Reading the interface between a minibinder and a FadR family regulator

The target is a FadR family DNA-binding transcriptional regulator from Streptomyces, possibly just one domain of it: MTPPPRLAPAAPEAGAAGGRDAYAGRGVHKSAVEAIARRIFDGTYEEGGTLDLPQLMAELDVSQTVLREAIKVLTAKGLLDARQKRGTFVRPRDDWNLLDADVLRWKLASGAPHDFFSDLFALRRAIEPASAALAAAHRTDEDLAALDAALAAMASYDNDPVLAVRADASFHLALLRASGNRFFSQLHRVIIPALIARDREVHAKPHDDPYPEHAAVVERIRDGDPDGAHEAMVRLLDLSMRDHP

The starting design is a 93-residue minibinder: MPKLTLKDLQKYIEQVPEQNREPVKSFFEKVKKVVEKAGIDPSKVEVLAFKIIVDEDDNVLLLGLKIKIGDDIYYAWQLAGSPKLSVEKKESS

Predicted structure:
């Protein structure tokens, strides 16, 4: 079972290791993965370009074993491949697993273009209104409490951009989980980072108070009104896109 | 209790989990450089809060500092790993 997502306070919370994979307990392997990924996303390594492994070992000051493990991680994410006679190379951009949370994080950090965010908005518009409708049909007291807590955070943030982003992310996370659909819930791995990155581009003080539209969604869910929850969520998303053209 | 300043933030790097030390260190250095470029001594900049958002694997996604310079409050924030730093002055009442 996937552990629940966490949105940390001022200091990082102690976290679950990333599924006890090649990263666990070895910061040097994670550092190598992050360094190579950065070079792929900032364009230092071009699509189809071959990596010079001896040079990379020297630049990163890592052993052959550490580099090989880092390459395996990036290969599993669809960024690299290795072929006899070709070596290790960057795969075509279409092969990159953008649904992998690390790949998405790296892409967003590198400065994703507007059409990338348009694709993410289209995903949100397909999934989040459906999540609201399902939540209205299946709502539990726990689901409503999480949504109410996110609304309370929206009413009380101190114009702090990080607190504003946290409140918004917490709302959409609670919404996805309230759907009762495991696949919709798992889409938080894509949707939440996208929200955070998009909100960094928006002014810290939007002209419109976000609370009324978010509250309207929660009230339709509380009333057990699937069609009303769907419509309220569409309206919320359309207003959010207006504020971030 | 002594005021925490931008100069003091290096002490906190050792408390940051290894996986997040580089992005946090980079963020603190960028904020310090912006303040220095504005002609302000980092030791005169009080840190009121340091906040982060992390993913399920504890990778930092967003970093923020709330700082005070004289009577003015500012928010500095950055998507972790991004070259772009955002800074905004809180309107005083």
């Amino acid at each position: 079972m996937t552990p629940p997502p966490r949105l940390a306070p001022a200091a990082p919370e102690a976290g679950a290791a990333g599924g006890r994979d090649a990263y666990a307990g070895r910061g040097v392997h994670k550092s190598a993965v992050e360094a190579i990924a950065r070079r792929i996303f900032d364009g230092t390594y071009e699509e189809g370009g071959t990596l010079d492994l001896p040079q990379l070992m020297a630049e990163l000051d890592v052993s052959q074993t550490v580099l090989r493990e880092a390459i395996k991680v990036l290969t599993a994410k669809g960024l690299l491949d290795a072929r006899q006679k070709r070596g290790t190379f960057v795969r075509p951009r279409d092969d990159w697993n953008l649904l992998d949370a690390d790949v998405l994080r790296w892409k967003l950090a590198s400065g994703a273009p507007h059409d990338f965010f348009s694709d993410l908005f289209a995903l949100r518009r397909a999934i989040e209104p459906a999540s609201a409708a399902l939540a209205a049909a299946h709502r539990t007291d726990e689901d409503l409490a999480a949504l109410d807590a996110a609304l309370a955070a929206m009413a009380s943030y101190d114009n702090d951009p990080v607190l504003a982003v946290r409140a918004d992310a917490s709302f959409h996370l609670a919404l996805l989980r309230a759907s009762g659909n495991r696949f919709f819930s798992q889409l938080h791995r894509v949707i939440i980072p996208a929200l955070i990155a998009r909100d960094r581009e928006v002014h810290a003080k939007p002209h419109d108070d976000p609370y009324p539209e978010h509250a309207a969604v929660v009230e339709r869910i509380r009333d057990g009104d699937p069609d009303g929850a769907h419509e309220a969520m569409v309206r919320l998303l359309d207003l959010s896109m207006r504020d971030h053209p | 209790m002594p005021k925490l300043t931008l100069k003091d933030l290096q002490k906190y790097i050792e408390q940051v989990p290894e996986q997040n030390r580089e992005p946090v260190k980079s963020f603190f250095e960028k904020v310090k450089k912006v303040v220095e470029k504005a002609g302000i001594d980092p030791s005169k900049v009080e840190v009121l809060a340091f906040k982060i958002i992390v993913d399920e694997d504890d990778n930092v996604l967003l970093l923020g500092l709330k700082i005070k310079i004289g009577d003015d409050i500012y928010y500095a924030w950055q998507l972790a790993g991004s070259p772009k730093l955002s800074v905004e002055k809180k309107e005083s009442s």

The site is mostly helical. It includes the target's nonpolar P161, V162, L163 and I196, an acidic loop from D158 to D160, and charged residues such as K30, R38, R105 and R200. Every structure and binding effect here is computed, not measured. Each mutant is made from the running best and compared with it.

Binder K51, on the first strand, forms a salt bridge with target D160 and touches L163. Is it true that K51H would leave binding unaffected?

Result: No, predicted binding rises, and K51H is carried forward. Histidine gives up the bridge but lies against target V162 and L163, suggesting that a compact ring suits this nonpolar patch.

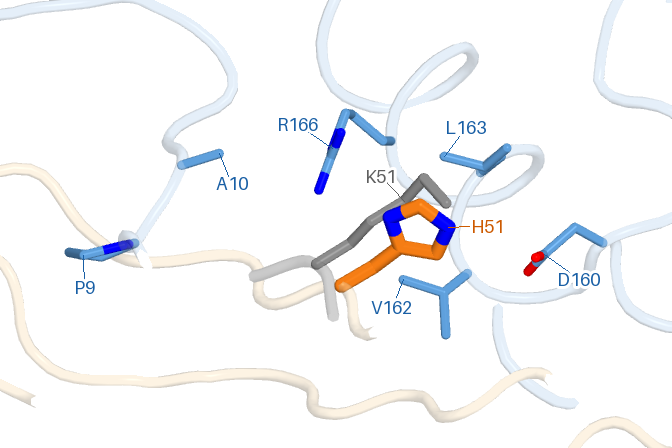
K51H near target D160, V162 and L163, with the old side chain gray, the new one orange and target residues blue. The close-ups each come from a single predicted structure, whose polar contacts are dashed; the discussion ignores those that don't recur across predictions.

Binder Y75 hydrogen-bonds to the backbone of target D158 and covers N159 through P161, while binder K84 sits near the like-charged target R200. Does Y75Q/K84R do anything to binding?

Result: Yes, it weakens predicted binding. Glutamine keeps only target P161, and arginine still faces R200. Losing the ring may matter, but the replacements cannot be separated.

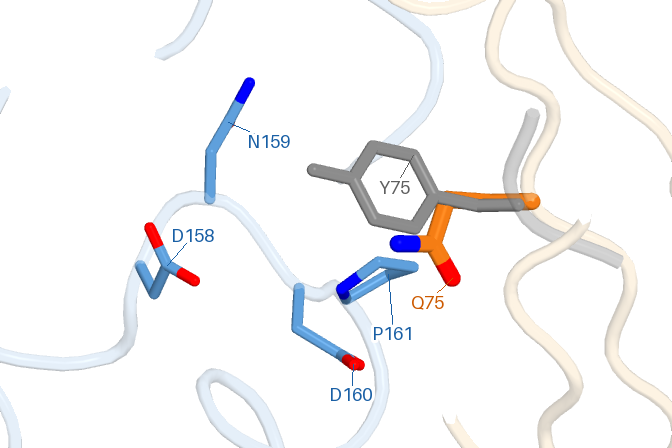
Y75Q beside target D158, N159, D160 and P161.

Binder E88, on the fourth strand, only grazes target P161 and A204. Say we engineer in E88R: gain, loss or no real change?

Result: A predicted gain, and E88R stays. Arginine rests on target P161 and hydrogen-bonds to the backbones of N159 and H203. Its length and donor groups probably reach carbonyls that glutamate cannot use.

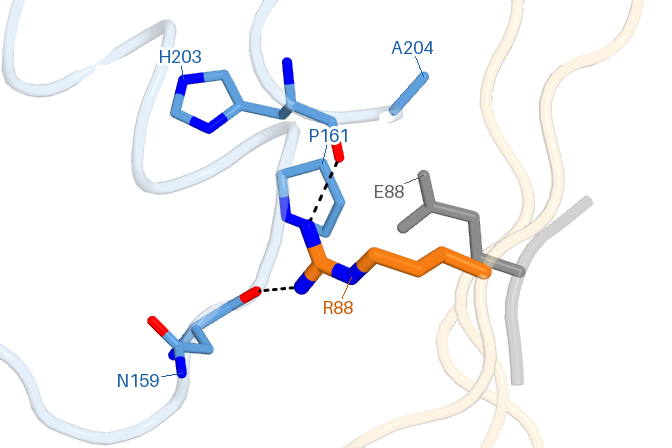
E88R among target N159, P161, H203 and A204.

Binder I13, in the first helix, has no lasting target contact, while binder K90 pairs with target D158. Would I13V/K90F leave binding unaffected?

Result: No, predicted binding drops. Phenylalanine leans on target N159 but cannot form the salt bridge. That is a plausible cause, though valine, still out of contact, could affect the fold.

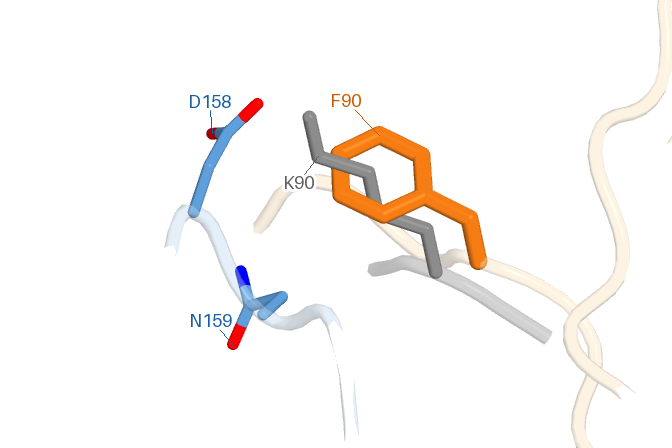
K90F beside target D158 and N159.

Binder Q19, in the second helix, rests against target K30. Does Q19M do anything at all?

Result: Not really, it is predicted to be neutral and is not kept. Methionine touches the same lysine, apparently exchanging one flexible chain for an equivalent.

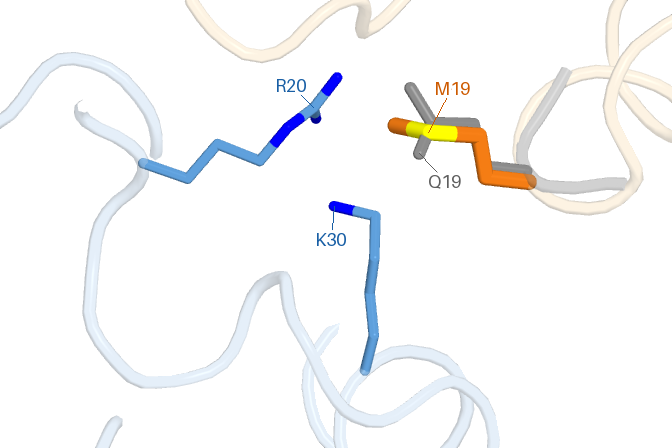
Q19M near target R20 and K30.

Binder W77, on the third strand, touches target P161, V162, R200, H203 and A204, and hydrogen-bonds to the R200 backbone. With W77M, do we gain, lose or stand still?

Result: A predicted loss. Methionine retains most neighbors but loses target H203 and the hydrogen bond, so the indole's breadth and NH group both seem useful.

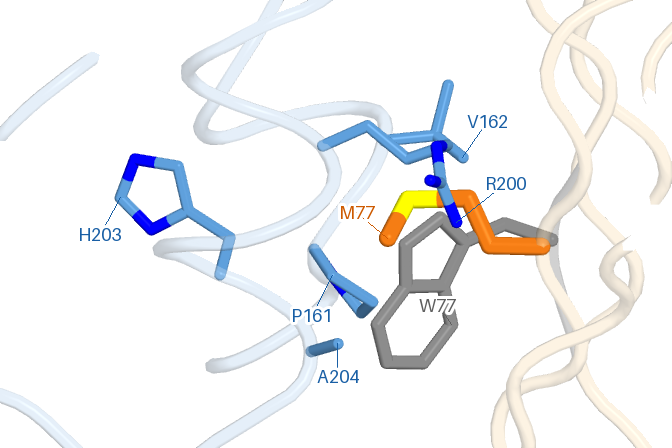
W77M among target P161, V162, R200, H203 and A204.

Binder Q19 touches target K30, and binder loop residue E56 hydrogen-bonds to target H188 and pairs with R189. Is it true that Q19F/E56D would make no difference?

Result: No, predicted binding rises, and both replacements are kept. The binder shifts, with F19 against target K30 and S31 and its backbone hydrogen-bonded to S31. Binder D56 keeps the bond to target H188 but loses R189, and binder E22 now meets target R38. The ring may seat the helix better, but neither replacement earns the credit alone.

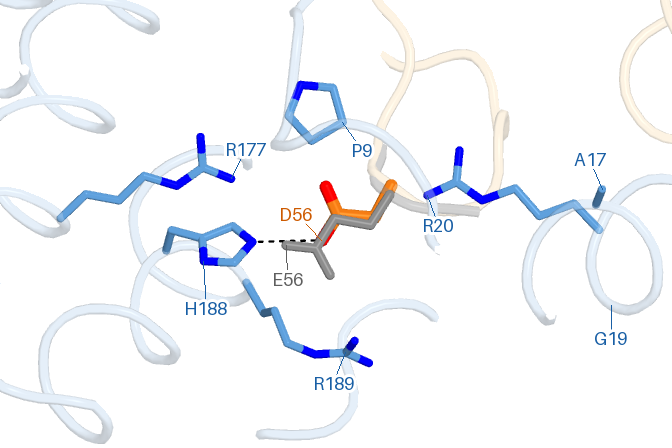
E56D near target R20, H188 and R189.

Binder Y12 makes no steady target contact, while binder D58 forms a salt bridge with target R20. Does Y12F/D58A affect binding?

Result: Not really, the prediction is about level, and the running best stands. Neither new side chain holds a target contact, so this bridge appears dispensable.

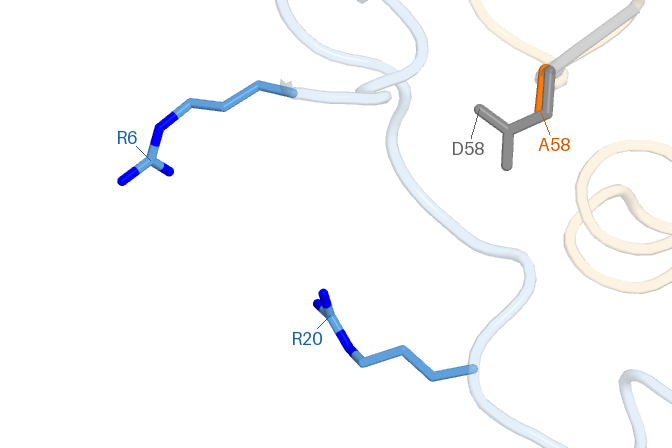
D58A near target R6 and R20.

Binder K84, in a loop, now pairs with target E201. Say we introduce K84G: gain, loss or no real change?

Result: No real change is predicted, so lysine stays. The bridge goes, the binder shifts, and its S82 settles against target A109. Either the bridge is worth little or the new contact compensates.

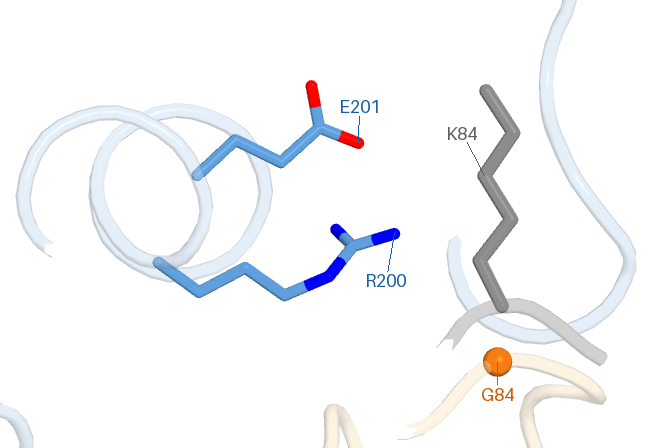
K84G near target R200 and E201.

In that same loop, binder S82 just brushes target A109 and R200. Would S82V leave binding as it is?

Result: No, predicted binding drops. Valine sits against target A109, while binder E22 loses target R38. The local contacts do not explain the decline.

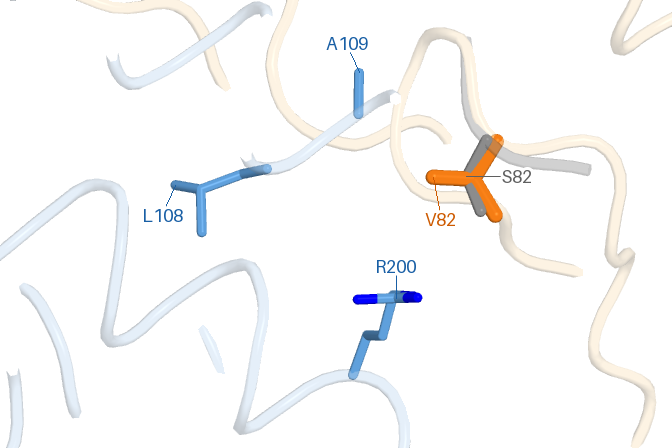
S82V near target L108, A109 and R200.

Binder F19 engages target K30 and S31, while binder R88 bonds to the target backbone at N159 and H203. Does F19Q/R88T do anything to binding?

Result: Yes, it weakens predicted binding. The binder moves, leaving glutamine only grazing target K30 and threonine only grazing A204. Either loss of contact could be responsible.

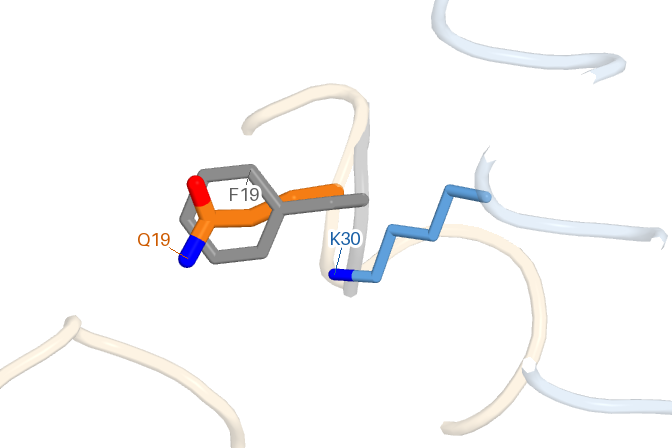
F19Q beside target K30, with the old binder laid onto the new pose.

Binder F50, on the first strand, has no steady target contact, whereas binder R88 lies on target P161 and bonds to nearby backbone. Is F50A/R88A a gain, a loss or neither?

Result: A predicted loss. In a shifted pose, binder A88 holds no contact and A50 skims target P5 through A8. Arginine's missing bonds are a likely cause, though removing phenylalanine might also loosen the fold.

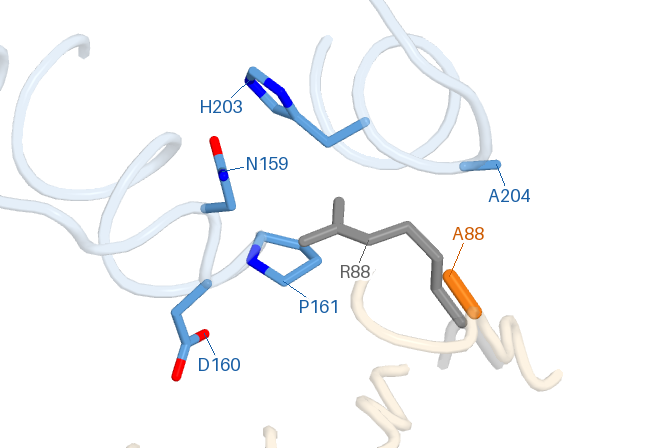
R88A near target N159, P161, H203 and A204.

Binder E22, in the second helix, lies against target R38. Is it true that E22D would leave binding unaffected?

Result: Yes, essentially unaffected in the prediction, and glutamate stays. Aspartate keeps the contact and forms a salt bridge with target R38, so either acid seems to serve.

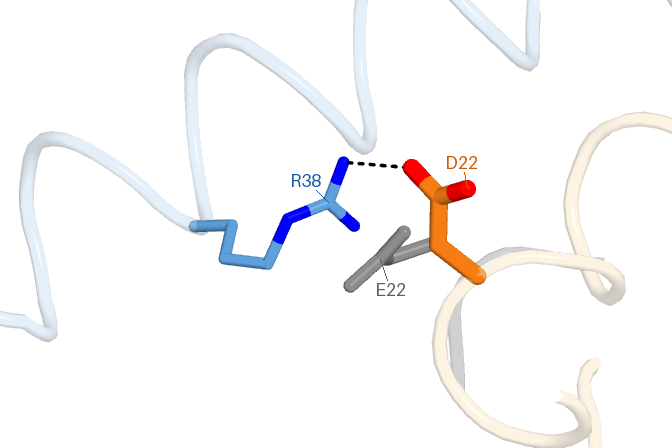
E22D beside target R38.

We return to binder K84 and its salt bridge with target E201. Does K84P do anything at all?

Result: Not really, it is computed to be neutral and is set aside. The bridge disappears and the binder shifts, bringing its S82 and P83 against target A109. As with glycine, the loop seems able to do without lysine.

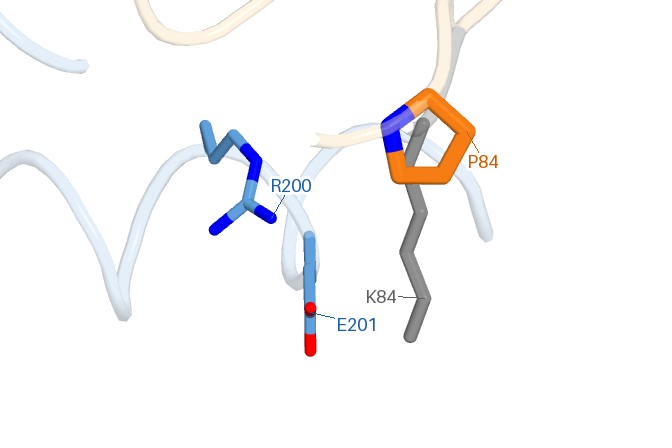
K84P near target R200 and E201.

Say we put E22L into the binder, where glutamate meets target R38. Gain, loss or no real change?

Result: A predicted loss. Leucine finds no lasting partner, the pose changes, and binder F19 loses its contact with target K30 and its bond to S31. An acid facing the arginine probably helps position this helix.

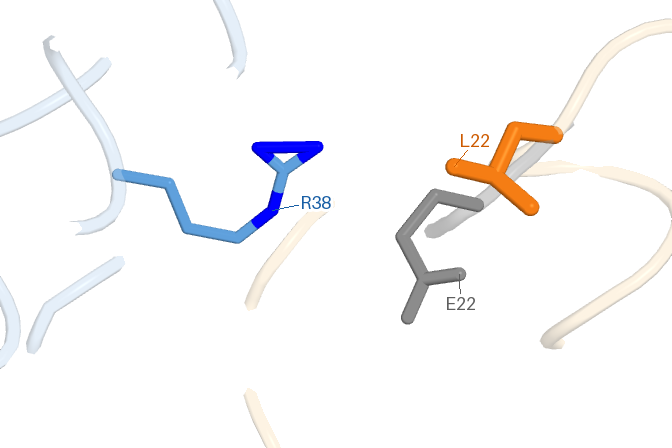
E22L near target R38.

Binder F19 lies against target K30 and S31, and binder loop residue A80 lightly touches target A109. Would F19H/A80P leave binding unaffected?

Result: No, predicted binding drops. Histidine only skims target K30, proline still just brushes A109, and binder E22 loses target R38. The smaller, more polar ring may fit less well, but proline could also strain the loop.

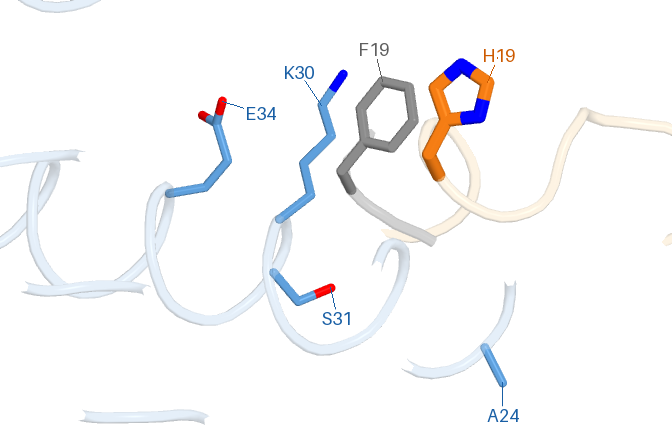
F19H near target K30, S31 and E34.

Binder Y75, on the third strand, spans target N159 through P161 and bonds to the D158 backbone. Does Y75K change binding?

Result: Yes, it weakens predicted binding. Lysine gains a salt bridge with target D160 but loses the backbone bond, and binder K66 and K90 both lose their bridges to target D158. Tyrosine likely holds this loop in a way that charge cannot replace.

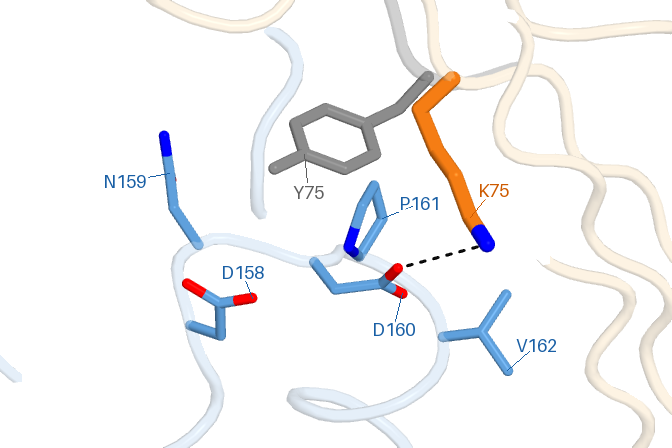
Y75K along target D158 through V162.

Binder E22 meets target R38, and binder I53, on the first strand, nestles against target L7, V162, V165 and R166. Is E22D/I53T a gain, a loss or neither?

Result: A predicted loss. Aspartate pairs with target R38, while threonine makes only glancing contact with V162, R166 and I196. Since E22D alone is neutral, the likely cause is the smaller, polar threonine on a nonpolar patch.

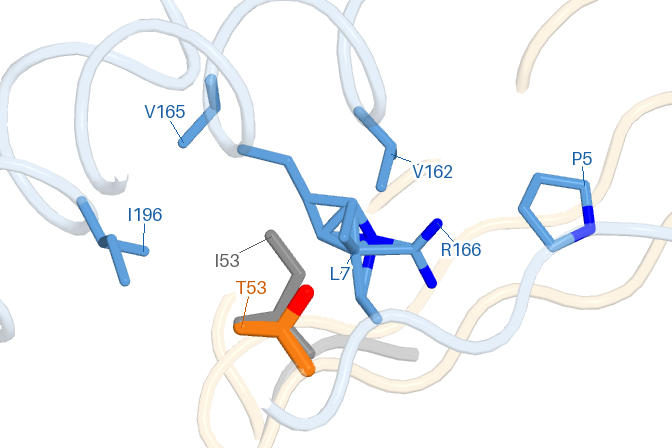
I53T among target L7, V162, V165, R166 and I196.

The best design overall carries Q19F/K51H/E56D/E88R. Its interface is confidently modelled, and it is predicted to bind far better than the start: MPKLTLKDLQKYIEQVPEFNREPVKSFFEKVKKVVEKAGIDPSKVEVLAFHIIVDDDDNVLLLGLKIKIGDDIYYAWQLAGSPKLSVRKKESS

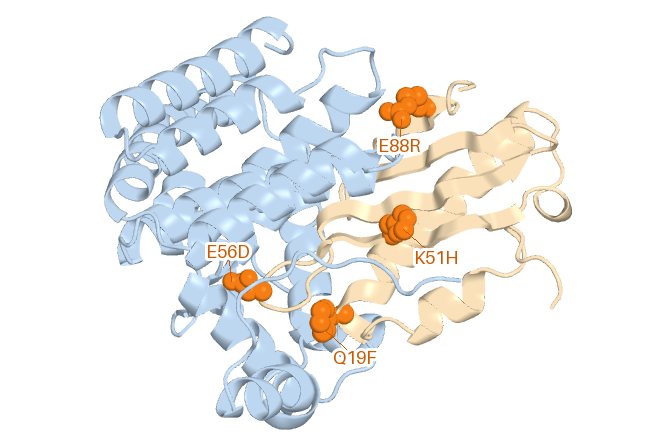
The final complex, target pale blue and binder pale orange, with side chains that differ from the start as orange spheres.

So what does this target want? The predictions favor a binder sheet that covers the nonpolar patch around target V162, with histidine over lysine at binder position 51 and isoleucine at 53. Around target P161, they favor large side chains that also hydrogen-bond to the target's backbone: binder Y75, W77 and R88. They favor an acid at binder 22, facing target R38. Phenylalanine at binder 19, aspartate at 56 and lysine at 90 have support only from combined replacements.

The salt bridges from binder D58 and K84 appear optional. The predictions discourage trading the aromatic rings at binder 75 and 77 for flexible chains, making 53 small and polar, or placing leucine at 22 or valine at 82.